Side-chain changes in a minibinder against a Microvirga restriction endonuclease

The target is a restriction endonuclease from Microvirga sp. VF16, or possibly one domain of it.

Target sequence: MTGREFELYCRDILQEAGWRAALTPGSGDQGADIIAEKEDRRVVIQCKFYNGTVGNKAVQEAYAAAAFQDAPYAVVVTNSVFTKSAHQLAHKNGVLLMHHSDLPRLELIVTSGAGSR

Starting binder sequence: DWVVLEIDENGYEISIDEDGLGIDIDEEDYLIIFDKNGKLKEVVDQDTGANVKDDPKLRKEALKLAEERAKKLPKKYRDKILKEIKKNQ

Co-folded model of the target and the binder:
């Protein structure tokens, strides 16, 4: 599976869960891979299909992308795991860190107050 | 106990805990992880997500960048972290 295929997979999961989810253009945007909307909630999602651990860069990209898109929620979704530093940075910045298996429950997670900007 | 160290305003972080040493070089797009015994575990290209630990050229590049960042650390941590980096070069 490629990084692009993972983005499509994540989009499809979100669409199946009732989100209006669309891939952003494939180059040059501010780190957003997917913009997902459900009701009045807008979520910017950065997808990371990694053979290695996911670090701070992914968190910073999602944070910046949400700010750029004026979206109240920022998410990093991966097939892998995150460093402890990434968890601390995400907590500080209000970024949500998820494994792709959590995506069907995104609405519950964002409505619980986690990760809001 | 574990410690997250920020090297400068660019968001570099060095962490040390019971699981090992992590060096996150966001401007150069590498994440470098050593295990608790100081052995190199991961060299992640954060653009592609590839663990390039076994690519001699990329490994050397990443470890050189990690060394340059570690030299900016407070003296308390610098020598220990530099030792771990050099051990794996």
């Amino acid at each position: 599976m490629t990084g692009r295929e993972f983005e499509l997979y994540c989009r499809d999961i979100l669409q199946e869960a009732g989100w209006r989810a669309a891939l952003t253009p494939g180059s040059g945007d501010q780190g957003a891979d997917i913009i997902a909307e459900k009701e009045d909630r807008r979520v910017v999602i950065q997808c990371k299909f990694y053979n290695g651990t996911v670090g701070n860069k992914a968190v910073q990209e999602a944070y910046a992308a949400a700010a750029f898109q004026d979206a109240p929620y920022a998410v990093v979704v991966t097939n892998s795991v995150f460093t402890k530093s990434a968890h601390q940075l995400a907590h500080k910045n209000g970024v949500l860190l998820m494994h792709h298996s959590d995506l069907p429950r995104l609405e519950l997670i964002v409505t619980s107050g986690a990760g809001s900007r | 106990d574990w410690v997250v160290l920020e090297i400068d305003e660019n968001g570099y972080e060095i962490s040390i805990d019971e699981d090992g040493l992590g060096i996150d070089i966001d401007e150069e797009d590498y994440l470098i992880i050593f295990d608790k015994n100081g052995k190199l575990k991961e060299v992640v290209d954060q653009d592609t997500g590839a663990n390039v630990k076994d690519d001699p050229k990329l490994r050397k590049e990443a470890l050189k960048l990690a060394e340059e960042r570690a030299k900016k650390l407070p003296k308390k941590y610098r020598d220990k972290i530099l030792k771990e980096i050099k051990k794996n070069q």

Every structure and every effect on binding here is a computer model's prediction, not a measurement.

The first variant changes the starting binder by E13->S and V44->N, and it underperforms in silico. Binder E13 hydrogen bonds to target N56 and S85, while the shorter serine reaches only S85. Binder V44 lies against target Y50 and G52; asparagine gives up Y50 and bonds to the T53 backbone. Either loss could matter, and the starting design remains the incumbent, the best so far.

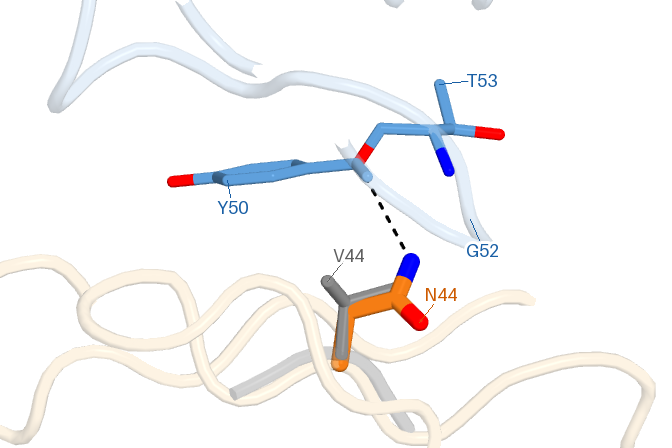
V44->N beside target Y50, G52 and T53, with the old side chain gray, the new one orange and target residues blue. Dashes in these pictures mark polar contacts in a single prediction; only those that persist from model to model count as bonds in the text.

Combining W2->D, I33->N and Q46->R is predicted to be severely damaging. In the incumbent, loop residue W2 rests on target K84 and Q88, strand residue I33 on target T53, and Q46 on target K57. The variant cannot be placed reliably. Lost hydrophobic surface and a positive charge near K57 are both plausible causes.

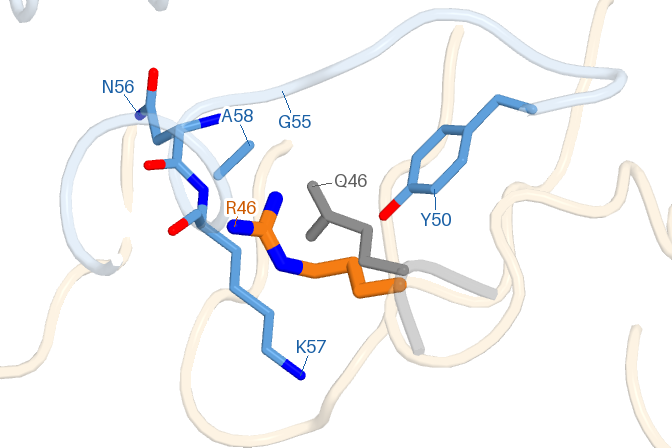
Q46->R laid onto the incumbent's pose, near target Y50, N56 and K57.

With D24->E, D55->N and A70->I, predicted affinity increases. On the binder's third strand, D24 lies against target N56 and bonds to its backbone, whereas the longer glutamate only grazes target T83. Loop position 55 and helix position 70 have no lasting target contact before or after. The contacts do not explain the gain, but all three changes carry forward.

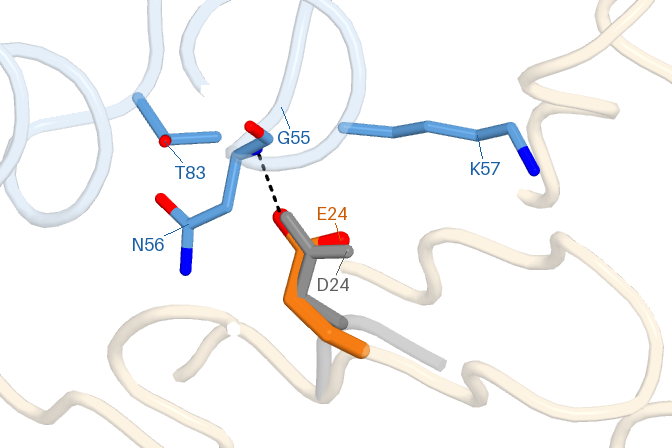
D24->E with target G55, N56, K57 and T83.

On its own, D47->S is predicted to be tolerated, leaving binding about level. The loop aspartate forms a salt bridge with target K57, while serine only brushes K57 and Y50. That bridge seems dispensable, perhaps because binder D29 also pairs with K57. The incumbent keeps D47.

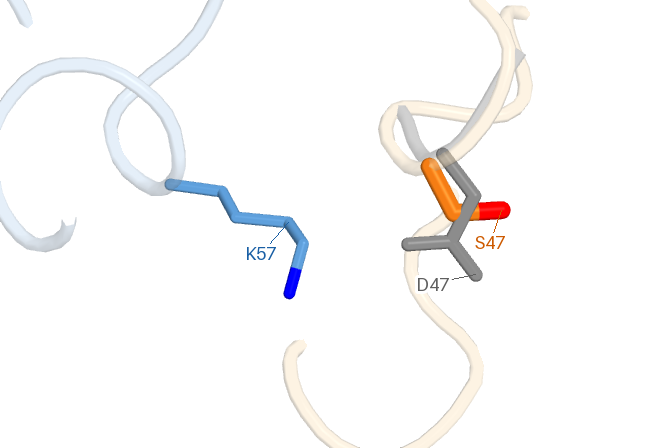
D47->S next to target K57.

When N10->G and Q46->G accompany D47->S, predicted affinity decreases sharply. The incumbent's N10 backbone bonds to target Q60, and its Q46 bonds to target Y50, T53 and G55. No dependable binding geometry emerges for the variant. Since D47->S alone is tolerated, suspicion falls on the glycines, which may loosen both loops while removing the glutamine side chain.

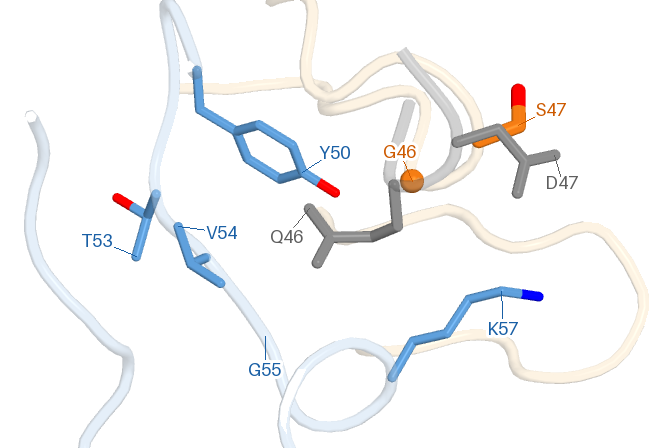
Q46->G and D47->S laid onto the incumbent's pose, near target Y50, T53, G55 and K57.

A variant carrying Y12->T, L31->S and D47->E underperforms badly in silico. Binder L31, on the fourth strand, nestles against target T53 and T83, while Y12 only skims target N56. The variant's placement is uncertain. Position 47 keeps its charge, so losing leucine's fit against two threonines is an attractive explanation, though that change is not isolated.

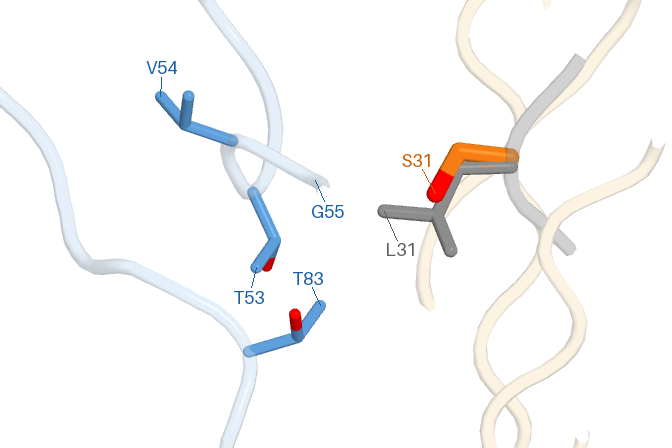
L31->S laid onto the incumbent's pose, with target T53 and T83.

Together, L31->M, E42->V and Q46->V are predicted to diminish binding greatly, and no trustworthy arrangement results. Binder E42, on the fifth strand, hydrogen bonds to both the backbone and side chain of target T53. Valine side chains cannot supply such bonds at 42 or 46, and methionine may fit differently from leucine.

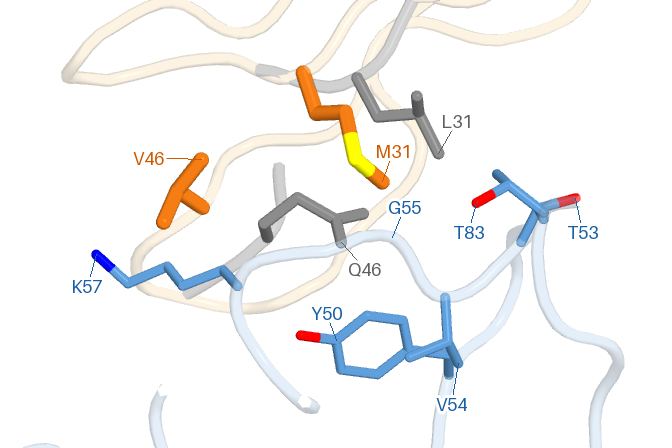
L31->M and Q46->V laid onto the incumbent's pose, with target Y50, T53, K57 and T83.

The pair I7->E and K76->E is predicted to boost binding. Neither site, on the first strand and second helix respectively, steadily touches the target before or after. Elsewhere, binder E18 gains a salt bridge to target K84, E24 gains a hydrogen bond to target N56, and binder N51 meets the target's own N51. Added negative charge may suit a site bearing K57 and K84. Both changes join the incumbent.

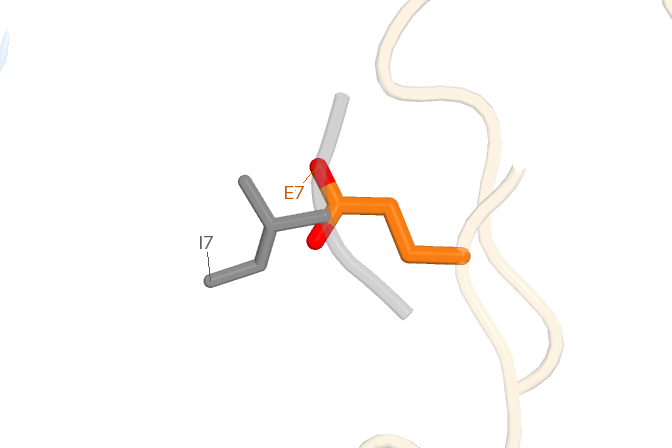
I7->E with the old binder laid onto the new pose, and no target residue near enough to draw.

Next come E18->P, L31->D and E42->Q, and predicted affinity decreases steeply. Proline removes the loop's salt bridge to target K84. Aspartate still touches target T83 and now bonds to T53, but puts a charge where leucine offered a nonpolar surface. Glutamine keeps the bond to the target's T53 side chain and loses the one to its backbone. Any of these could contribute.

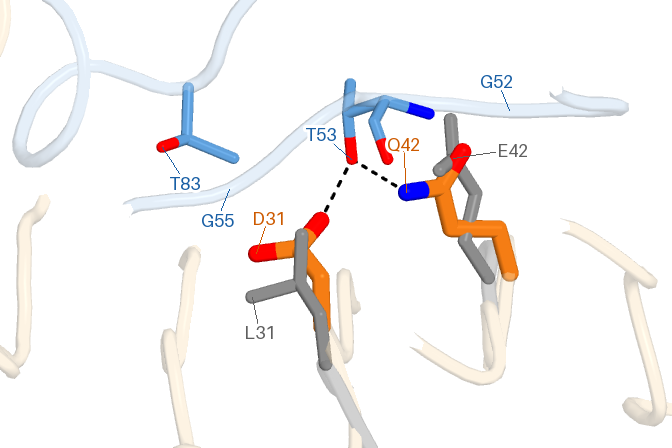
L31->D and E42->Q with target G52, T53, G55 and T83.

Making E13->S with V44->E is predicted to be highly damaging. Serine bonds to target N56 in place of S85. Glutamate retains valine's contacts with target Y50 and G52 and adds a bond to the T53 backbone, yet binder W2, Y12 and E18 lose contacts elsewhere. The extra bond may not repay the cost of partly burying a charge near binder E42.

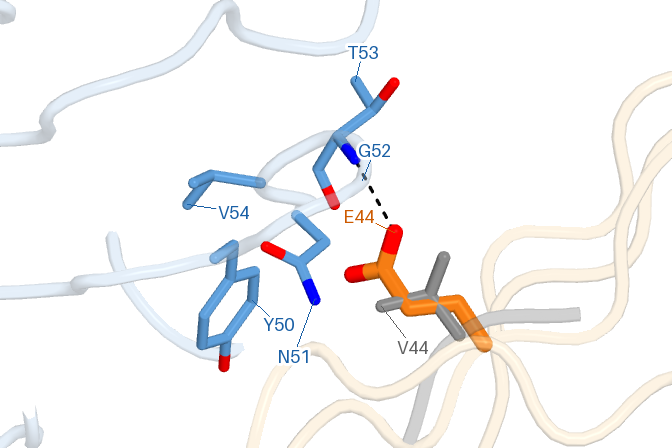
V44->E against the target loop from Y50 to V54.

The variant with Y12->F and E24->S falls far short of the incumbent in silico. Binder Y12, on the second strand, now leans on target K57; phenylalanine, lacking the hydroxyl, holds no steady contact. Serine keeps a hydrogen bond to target N56 but loses glutamate's packing and backbone bond there. The binder also sits differently, making the two effects hard to separate.

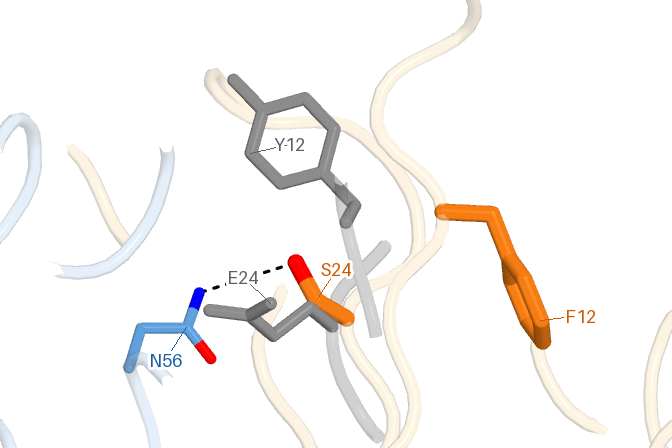
E24->S and Y12->F near target N56, with the old binder laid onto the new pose.

Introducing E24->D and N51->I into the binder is predicted to diminish binding. Aspartate makes the same kinds of contact with target N56 as glutamate, and the loop isoleucine touches target G52 as well as N51. However, binder W2 and E13 lose target S85, and E18 loses target K84. The changes may ease the binder away from that helix.

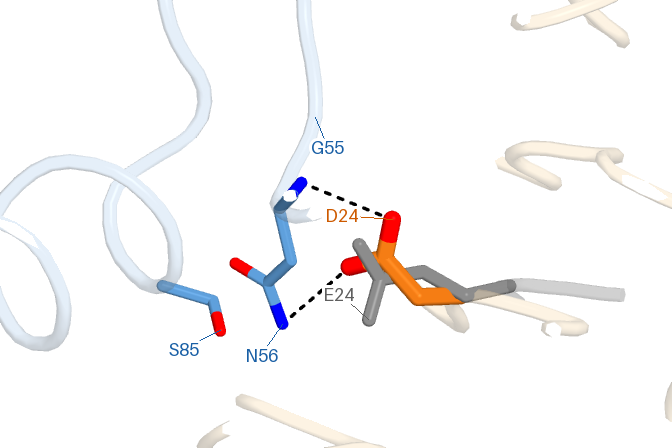
E24->D with target G55, N56 and S85.

The single change E42->F is predicted to be very damaging, leaving the binder without a credible placement. Here the responsible position is clear. Phenylalanine cannot reproduce glutamate's hydrogen bonds to target T53, and its ring may be too bulky beside that loop.

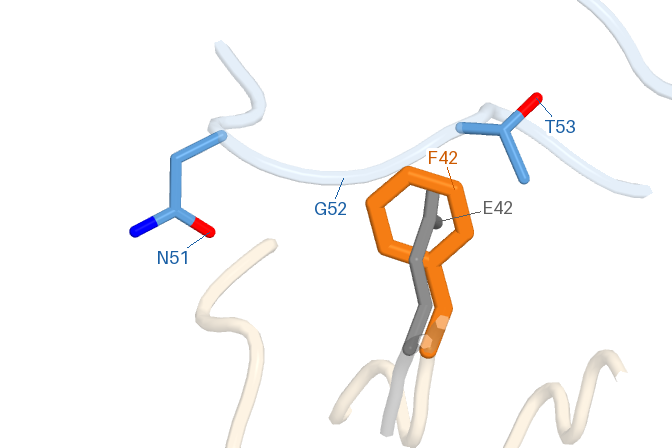
E42->F beside target N51, G52 and T53.

With E42->M and N51->T in the binder, predicted affinity decreases heavily, and the bound arrangement is unresolved. Threonine could disturb the contact with target N51. Methionine is flexible and near glutamate in length, so the result hints that position 42 needs its polar bonds to target T53, beyond simply fitting.

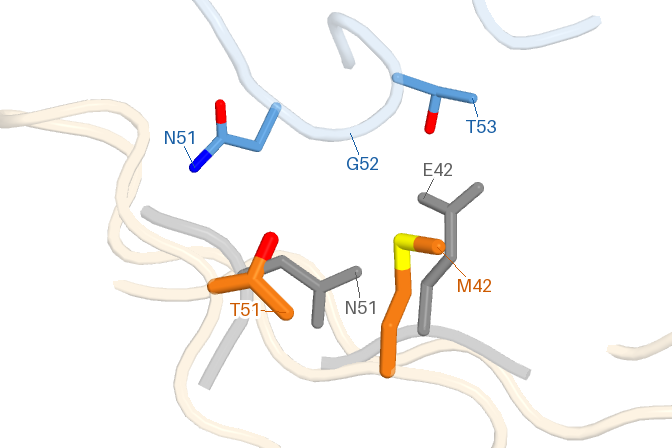
Binder changes E42->M and N51->T beside target N51, G52 and T53.

The change G22->A is predicted to be advantageous. Neither residue makes a persistent target contact, so contacts offer no direct explanation. Alanine restricts the backbone more than glycine and may steady the third strand, which also carries binder E24. This variant becomes the incumbent.

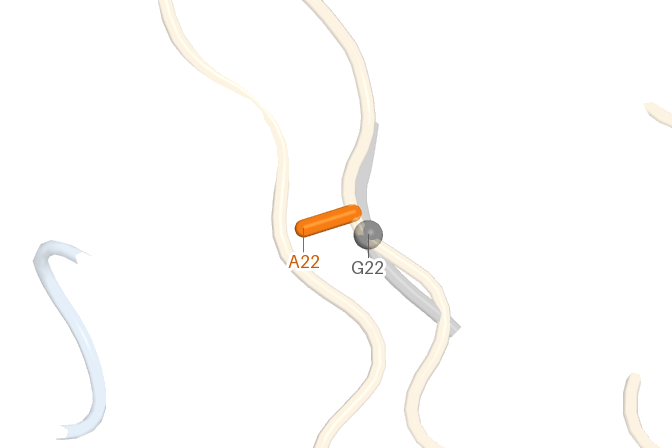
G22->A, with no target residue near enough to draw.

Pairing N10->Y with E42->Q underperforms by a wide margin in silico. Tyrosine preserves the backbone bond to target Q60, and glutamine preserves the bonds to target T53, losing only a contact with G52. So small a difference hardly explains the drop; the missing charge or the bulky tyrosine could be responsible.

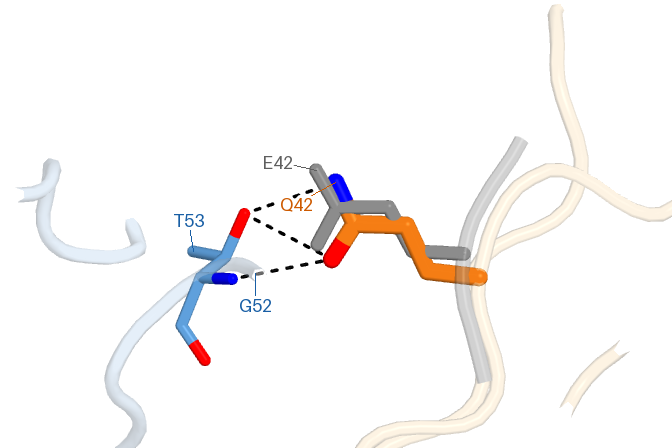
E42->Q beside target G52 and T53.

The best design overall carries I7->E, G22->A, D24->E, D55->N, A70->I and K76->E. It far outperforms the start in silico, and its interface is predicted with confidence.

Final binder sequence: DWVVLEEDENGYEISIDEDGLAIEIDEEDYLIIFDKNGKLKEVVDQDTGANVKDNPKLRKEALKLAEERIKKLPKEYRDKILKEIKKNQ

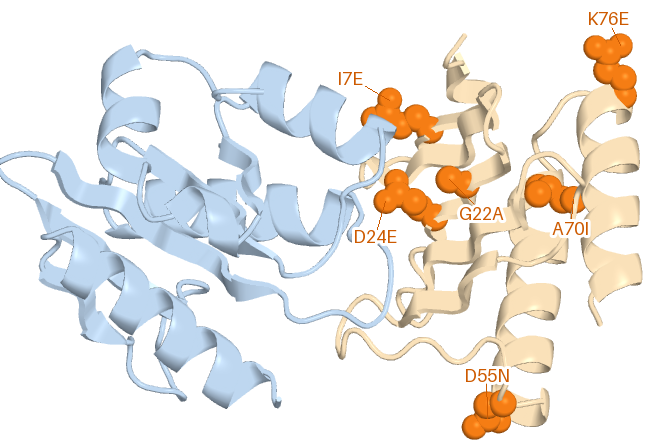
The final complex, with the target pale blue, the binder pale orange and side chains that differ from the start as orange spheres.

The predictions favor a binder that meets the target loop from Y50 to G55 with both hydrogen bonds and nonpolar packing. That means glutamate at binder position 42 for target T53, glutamine at 46 for the loop's backbone, and hydrophobic side chains at 31, 33 and 44 against target T53, T83 and Y50. Around this center, binder E24 engages target N56; binder Y12, D29 and the more dispensable D47 meet target K57; and binder W2, E13 and D17 hold the target helix bearing K84, S85 and Q88. Away from the interface, extra negative charge and alanine at 22 are favored.

The predictions disfavor replacing E42, most clearly with phenylalanine. Variants with polar residues at 31, 33 or 44, serine at 13 or 24, or glycines in the contacting loops at 10 and 46 also fare poorly, though those changes are seen only in combinations.